# Tuning a nanobody against a large polyvalent protein-associated domain

The target is a large polyvalent protein-associated domain-containing protein, possibly just one domain of it.

Target sequence: MSKEANEVVLCVSNAYQKKFYLNENFNGLPQSIRDELKIMCVIYTEDIGGVLELVYDEAGNLELRTSCKEGDFCYDEIGSVLKIKQLRNEKRELLEALEMYYKVLYLGEGLEALDEEEKDE

Starting nanobody (VHH): QLQLVESGGGLVQAGGSLRLSCTASGSYQLMGWFRQGPGKEREFVAVIFLSYGLLYYVDSVKGRFTISRDNAKNTLYLQMNSLKSEDTAVYYCAALRRIGGPSTFYWGKGTRVTVSS

Structure prediction before any mutation:
Amino acid sequence: MSKEANEVVLCVSNAYQKKFYLNENFNGLPQSIRDELKIMCVIYTEDIGGVLELVYDEAGNLELRTSCKEGDFCYDEIGSVLKIKQLRNEKRELLEALEMYYKVLYLGEGLEALDEEEKDE
Amino acid sequence: QLQLVESGGGLVQAGGSLRLSCTASGSYQLMGWFRQGPGKEREFVAVIFLSYGLLYYVDSVKGRFTISRDNAKNTLYLQMNSLKSEDTAVYYCAALRRIGGPSTFYWGKGTRVTVSS
């Protein structure tokens, strides 16, 4: 498990097991968003192999973490880096929306700003 | 100066309906409604993540409230049906904008909704 105690896994695609997992805490996302996540992640692991994890770090930033199992001599590490850059660009709006969703709903971003604005007024 | 203008609040009997409106100038990543009831903390009620159209509703209003937006008029709506006494609160329209840094929330003065039993 690559997750630290203060990190939250959103989803995982694993080419070795041929499985996609979405964290149950996010089952409230619209079906179309859940499908897009699955398609994006599964297409990546079909093309590159290995494992792709989407993880919210402690600050609420959404990270795309890649790995391969020991002994996977065919894993294309350079291709992984390039594809992740491509995904971040092509799916920027989705990833930013998911990041903002988590920051607002799970971390309470905005509630702190509201408290500060009240003091200034 | 942010220009969020709310309307539509009032007194309504339990089981009734109200529609809140909010006109916001500018371009934002998120718009929504939050509320603060008597003696309660503020909570987001319904949110649209505008860049992708993601919708959020707090569990207590799912199936009863509908958030929507008229993009041409930059007007956000909250249709509130089957109102309950626990929905009594001041409702604020909010918009969130990121300008190359931390997110900044803007909100209106609020509109009071009172649900009588």
């Amino acid at each position: 498990m690559s997750k630290e105690a203060n990190e939250v896994v959103l989803c995982v695609s694993n080419a070795y097991q041929k499985k996609f997992y979405l964290n149950e805490n996010f089952n409230g996302l619209p079906q179309s968003i859940r499908d897009e996540l699955k398609i994006m992640c599964v297409i990546y692991t079909e093309d590159i192999g290995g494992v792709l994890e989407l993880v919210y770090d402690e600050a609420g930033n959404l990270e795309l973490r890649t790995s391969c199992k020991e002994g996977d001599f065919c894993y294309d590490e350079i291709g992984s880096v390039l594809k992740i850059k491509q995904l971040r660009n092509e799916k920027r709006e989705l990833l930013e929306a998911l990041e903002m969703y988590y920051k607002v709903l799970y971390l309470g971003e905005g509630l702190e700003a509201l408290d500060e604005e009240e003091k200034d007024e | 100066q942010l220009q969020l203008v709310e309307s539509g609040g009032g007194l309504v009997q339990a089981g009734g309906s109200l529609r809140l409106s909010c006109t916001a100038s500018g371009s934002y990543q998120l718009m929504g409604w939050f509320r603060q009831g008597p003696g309660k903390e503020r909570e987001f009620v319904a949110v649209i993540f505008l860049s992708y159209g993601l919708l959020y509703y707090v569990d207590s209003v799912k199936g009863r409230f509908t958030i929507s937006r008229d993009n041409a008029k930059n007007t956000l709506y909250l249709q509130m049906n089957s109102l309950k006494s626990e929905d009594t609160a001041v409702y604020y329209c909010a918009a969130l904008r990121r300008i190359g840094g931390p997110s900044t929330f803007y909100w209106g003065k609020g509109t009071r909704v009172t649900v009588s039993s």

Numbering runs sequentially along each chain, without an antibody scheme. The target site is mostly helical, with hydrophobic Ile33, Met100, Tyr101, Val104, Leu105 and Leu114 among acidic residues such as Glu93, Glu99 and Glu109. All structures and binding effects here are computed rather than measured.

Each trial edits the baseline, meaning the best binder so far.

## Trial 1

Q: Which way do Gln29→Asp, Ser51→Ala, Tyr52→Ala and Phe105→Trp shift predicted affinity?

A: Upward, and all four enter the baseline. Binder position 52 gives up its packing and a hydrogen bond to target Glu36, while the larger Trp105 reaches beyond target Gly110 to Val104 and Ala113. Binder Arg42 gains a salt bridge to target Asp115. These gains may outweigh the loss, though no edit is isolated.

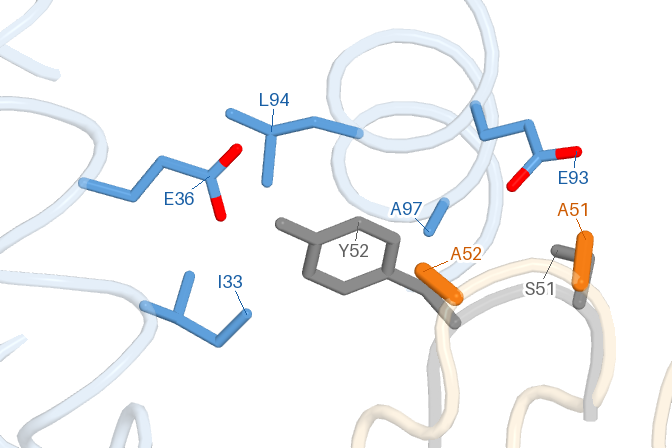
Tyr52→Ala and Ser51→Ala near target Ile33, Glu36 and Glu93, with old side chains gray, new ones orange and target residues blue. Here and below, any dashes link polar atoms that lie close in one sampled model; the text follows the consensus of the predictions, so the two can differ.

## Trial 2

Q: Would Ser103→Leu count as an affinity-maturing edit?

A: No, it sharply erodes predicted affinity. The serine only grazes target Glu109, and with leucine the binder has no reliable placement. The added bulk may not fit these surroundings.

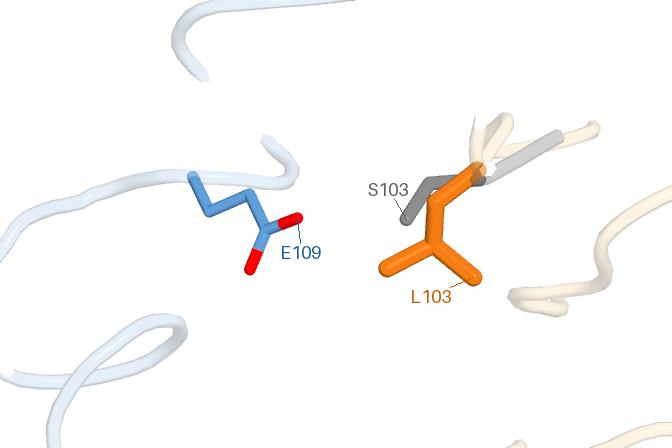
Ser103→Leu near target Glu109, overlaid on the baseline pose.

## Trial 3

Q: Does pairing Leu96→Ala with Ser103→Leu make the binder stick better?

A: Yes, predicted binding improves, and both are kept. Binder position 96 lets go of target Met100, while Leu103 settles against it and makes a backbone hydrogen bond with target Glu109. Since Leu103 fails without Ala96, shrinking position 96 plausibly makes room for it.

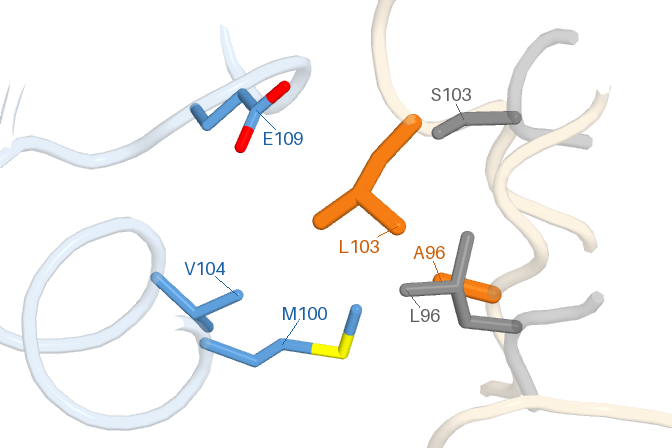
Ser103→Leu and Leu96→Ala near target Met100, Val104 and Glu109.

## Trial 4

Q: Does binding get worse or better with Leu50→Pro, Leu55→Ile and Pro102→Lys?

A: Better, by prediction, and all three carry forward. None of these positions does more than brush the target, before or after. Elsewhere, binder Phe34 gains target Leu114 and binder Arg42 gains target Leu111 and Asp115, while binder Phe49 and Leu54 lose some packing. The benefit may be indirect, perhaps through loop shape.

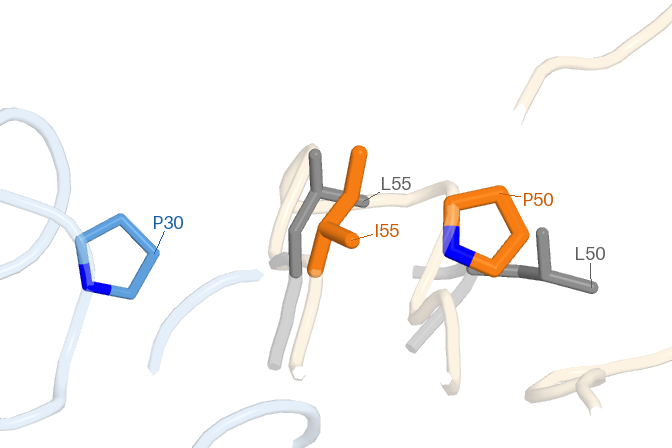
Leu55→Ile and Leu50→Pro with target Pro30.

## Trial 5

Q: In which direction do Leu30→His, Leu54→Ile, Ile55→Thr and Tyr56→Val move affinity?

A: Steeply downward, in the prediction. In the baseline, binder Leu30, Leu54 and Tyr56 together cover target Ile33, Met100, Tyr101 and Leu105; the variant finds no convincing fit. More polar, smaller or differently branched side chains may cover this hydrophobic patch poorly.

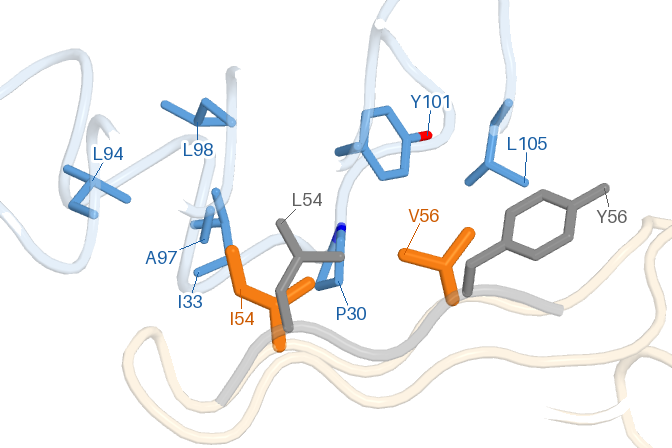
Leu54→Ile and Tyr56→Val near target Ile33, Tyr101 and Leu105, overlaid on the baseline pose.

## Trial 6

Q: Would Ala52→Gly, Gly53→Asp and Leu103→Tyr mature affinity?

A: No, expected affinity falls a long way. Binder Leu103 rests on target Met100 and Glu109 in the baseline, but the variant's placement is uncertain. A bulky ring there, or a new negative charge near an acidic target, could be responsible.

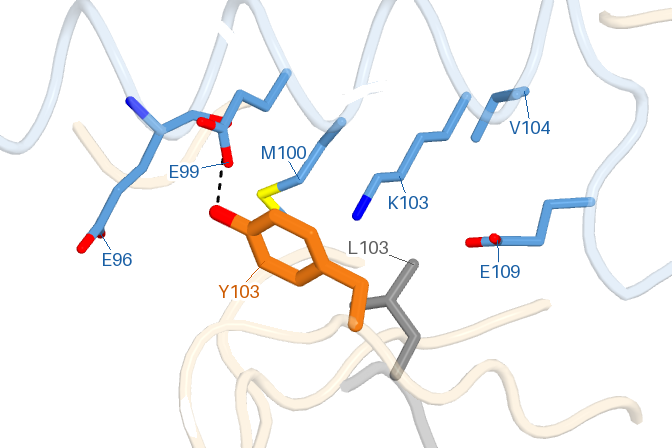
Leu103→Tyr with target Met100, Val104 and Glu109.

## Trial 7

Q: Do Tyr56→Leu, Leu103→Lys and Trp105→Lys help the binder hold on?

A: No, predicted binding is far worse. The three original side chains cover target residues including Met100, Tyr101 and Val104, and no dependable complex emerges without them. Burying charged lysines on that hydrophobic surface is probably costly, despite the acids nearby.

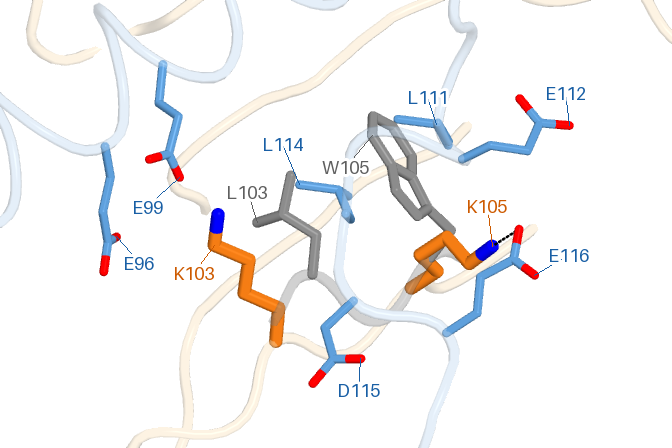
Trp105→Lys and Leu103→Lys with target Glu96, Glu99, Leu114 and Asp115.

## Trial 8

Q: Is binding worse or better with Arg98→Lys?

A: Most likely neither: predicted binding is about level, and the baseline keeps arginine. Lysine preserves the salt bridge to target Glu99 and no longer sits close to the like charge of target Lys103. Either positive side chain seems to serve.

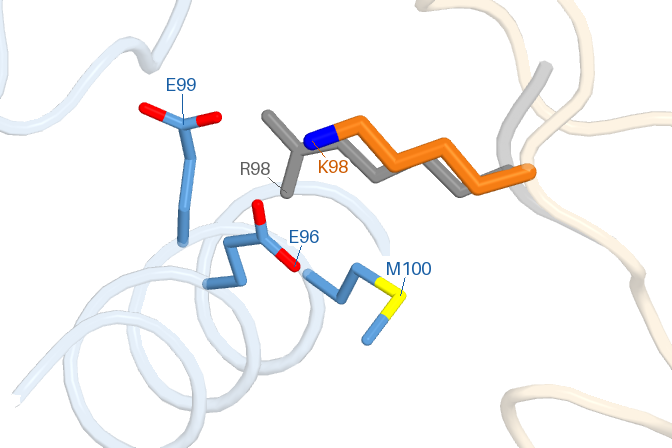
Arg98→Lys near target Glu96, Glu99 and Met100.

## Trial 9

Q: Where do you expect Asp29→Met, Phe49→Gln and Gly101→Asp to send affinity?

A: Far downward, as modelled. Binder Phe49 lies against target Met100 and Tyr101 in the baseline, whereas the variant cannot be placed reliably. Trading that ring for a polar amide is a plausible cause, though the other edits may contribute.

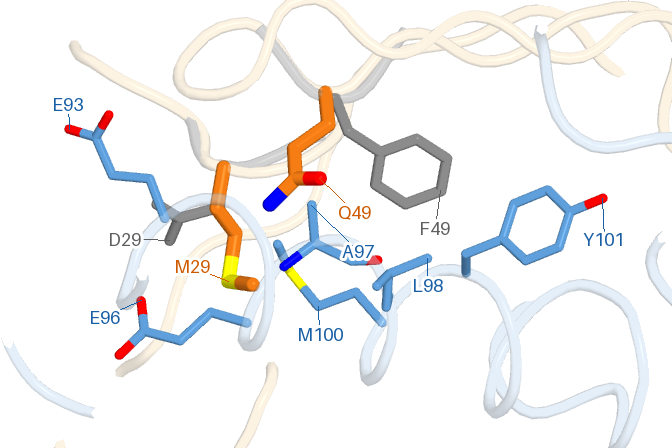
Phe49→Gln and Asp29→Met near target Met100 and Tyr101, overlaid on the baseline pose.

## Trial 10

Q: Is Leu54→Val an affinity-maturing edit?

A: No, it greatly erodes predicted affinity. Valine still meets target Ile33 and Tyr101 and even adds Pro30, so the contacts alone do not explain the drop. The longer leucine may fill this space more snugly.

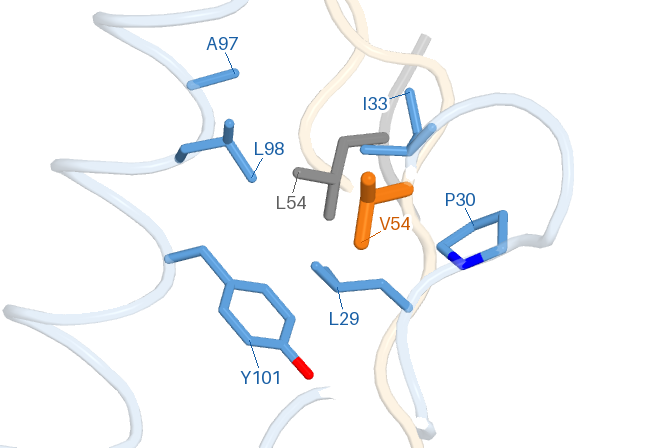
Leu54→Val near target Pro30, Ile33 and Tyr101.

## Trial 11

Q: In your view, do Leu30→Val and Tyr56→Phe make the binder stick better?

A: No, computed binding is much worse. Both positions keep their partners, and the phenylalanine adds target Leu29 and Pro30. However, binder Phe34, Arg42 and Phe44 lose target Leu114, Leu111 and Val104, respectively. Despite some other new contacts, the binder may sit less well overall.

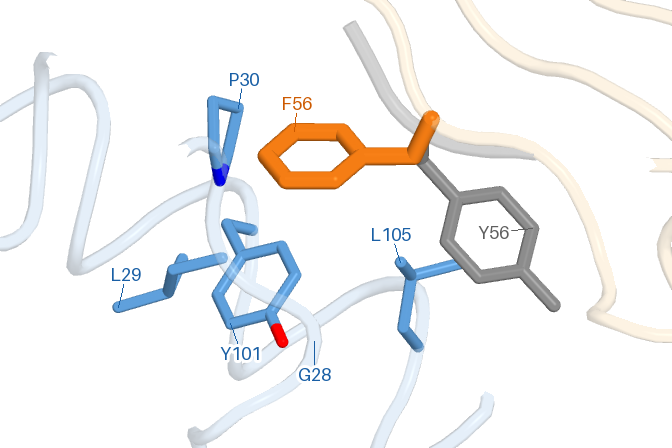
Tyr56→Phe near target Leu29, Pro30, Tyr101 and Leu105.

## Trial 12

Q: Can you tell whether binding gets worse or better with Thr104→Val?

A: Better, by prediction, and valine joins the baseline. Neither side chain has a lasting target contact. Binder Trp107 shifts from target Ala113 and Glu117 to Gly110, which suggests an indirect effect but leaves the gain unexplained.

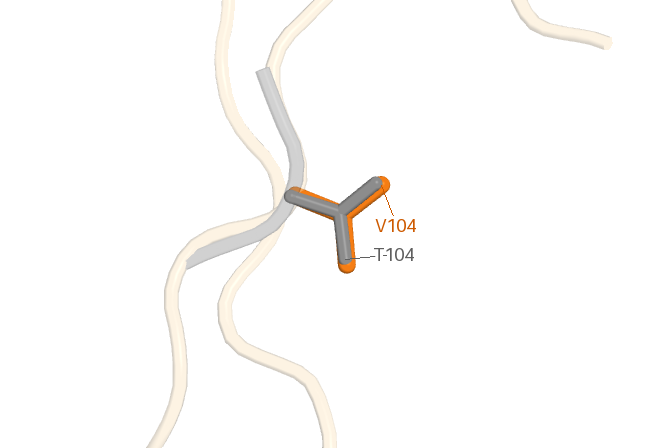
Thr104→Val on the binder, with no target residue near enough to draw.

## Trial 13

Q: Which way does affinity move with Leu30→Phe, Leu54→Tyr, Tyr56→Leu and Trp105→Ile?

A: Downward; predicted affinity drops. The binder docks differently: its position 54 moves to target Glu93 and Leu94, position 56 to target Ile33, and position 105 to target Met100 and Lys103. Both 54 and 56 leave target Tyr101, which may be part of the cost.

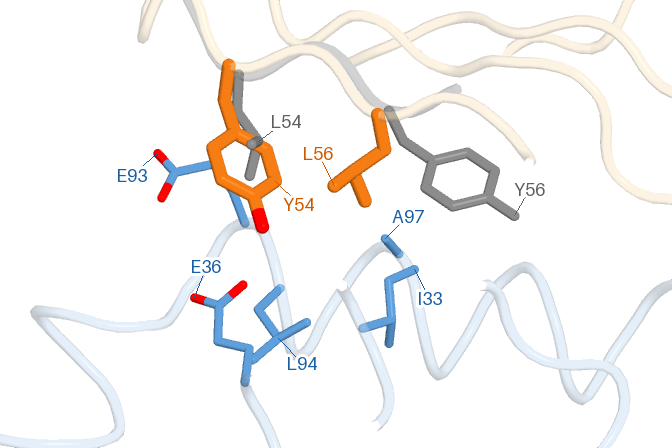
Leu54→Tyr and Tyr56→Leu near target Ile33, Glu93 and Leu94, with the baseline overlaid on the variant's pose.

## Trial 14

Q: Would Ala52→Gly, Ala96→Gly, Arg98→Lys and Val104→Tyr count as affinity maturation?

A: No, modelled affinity falls sharply. Binder position 98 loses its salt bridge to target Glu99, and binder Asp29 and Tyr56 slip off target Met100 and Tyr101. Lysine alone is tolerated in trial 8, so the combination seems responsible, perhaps because the glycines loosen the backbone.

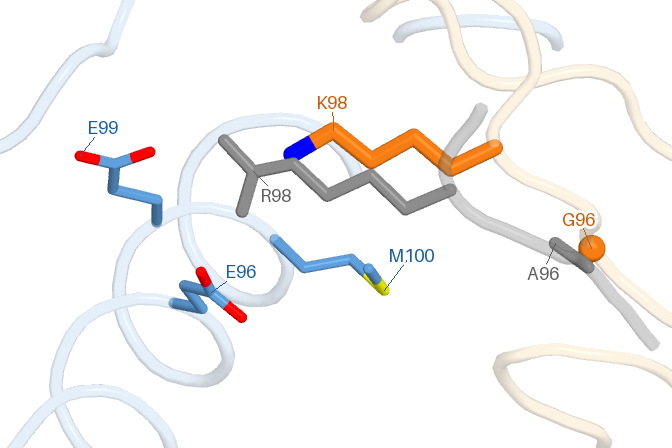
Arg98→Lys and Ala96→Gly near target Glu96, Glu99 and Met100.

## Trial 15

Q: Do Asp29→Asn and Leu103→Tyr give the binder a better grip?

A: No, predicted binding is far weaker. Both original residues touch target Met100, and the variant has no trustworthy bound arrangement. Binder Tyr103 also features in trial 6, which casts suspicion on it, although it is never tested alone.

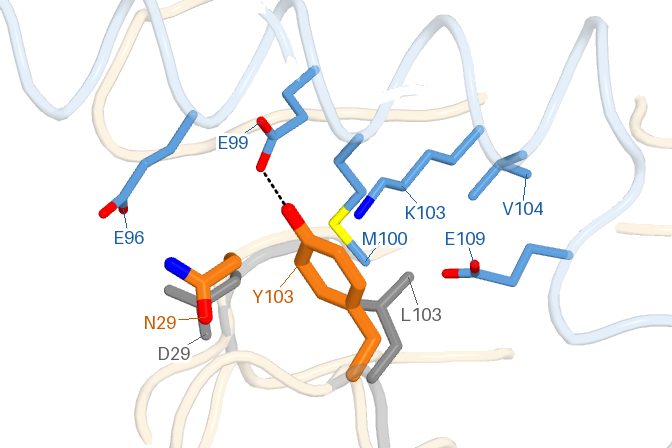
Leu103→Tyr and Asp29→Asn with target Met100, Lys103 and Glu109.

## Trial 16

Q: Does Ala52→Glu make binding worse or better?

A: Worse, the prediction says. Alanine lightly touches target Ile33, Glu93, Leu94 and Ala97, while glutamate only skims target Ser32 and Ile33. Binder Ala51 also loses target Glu93, so repulsion between the two glutamates may displace the loop.

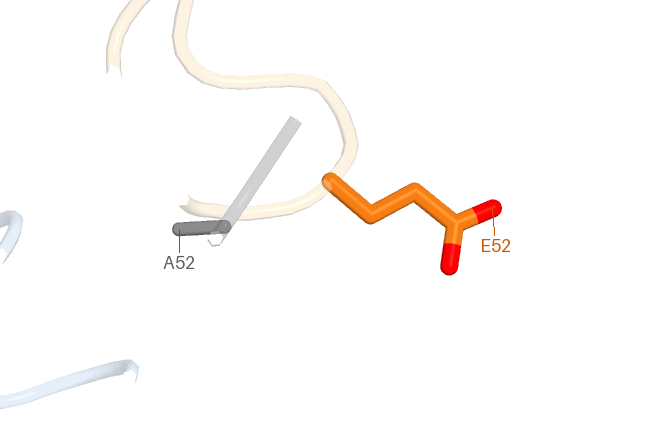
Ala52→Glu, with the baseline overlaid on the variant's pose and no target residue near enough to draw.

## What this target wants

The best design comes from trial 12 and is predicted to bind far better than the start. It carries Gln29→Asp, Leu50→Pro, Ser51→Ala, Tyr52→Ala, Leu55→Ile, Leu96→Ala, Pro102→Lys, Ser103→Leu, Thr104→Val and Phe105→Trp.

Final sequence: QLQLVESGGGLVQAGGSLRLSCTASGSYDLMGWFRQGPGKEREFVAVIFPAAGLIYYVDSVKGRFTISRDNAKNTLYLQMNSLKSEDTAVYYCAAARRIGGKLVWYWGKGTRVTVSS

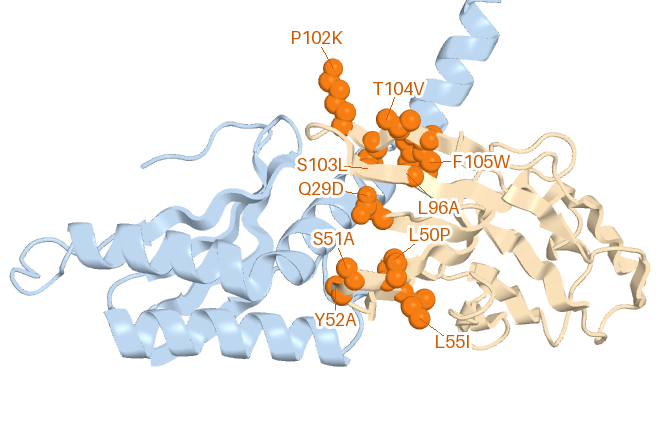
The final complex, with the target pale blue, the binder pale orange and side chains that differ from the start as orange spheres.

The predictions favor broad hydrophobic coverage. Binder Leu30, Phe49 and Leu103 gather on target Met100, with Leu103 apparently needing a small residue at binder position 96. Binder Leu54 and Tyr56 meet target Tyr101, while the binder's aromatic Phe34, Phe44, Trp105 and Trp107 cover the target stretch from Val104 to Leu114.

They also favor positive charges facing target acids: arginine or lysine at binder position 98 for target Glu99, and binder Arg42 for target Asp115 and Glu118.

On the binder, the predictions most clearly disfavor valine at 54, glutamate at 52, and leucine at both 96 and 103. Tyrosine at 103, added glycines and polar replacements in the hydrophobic face also look unfavorable, though that evidence comes only from combined edits.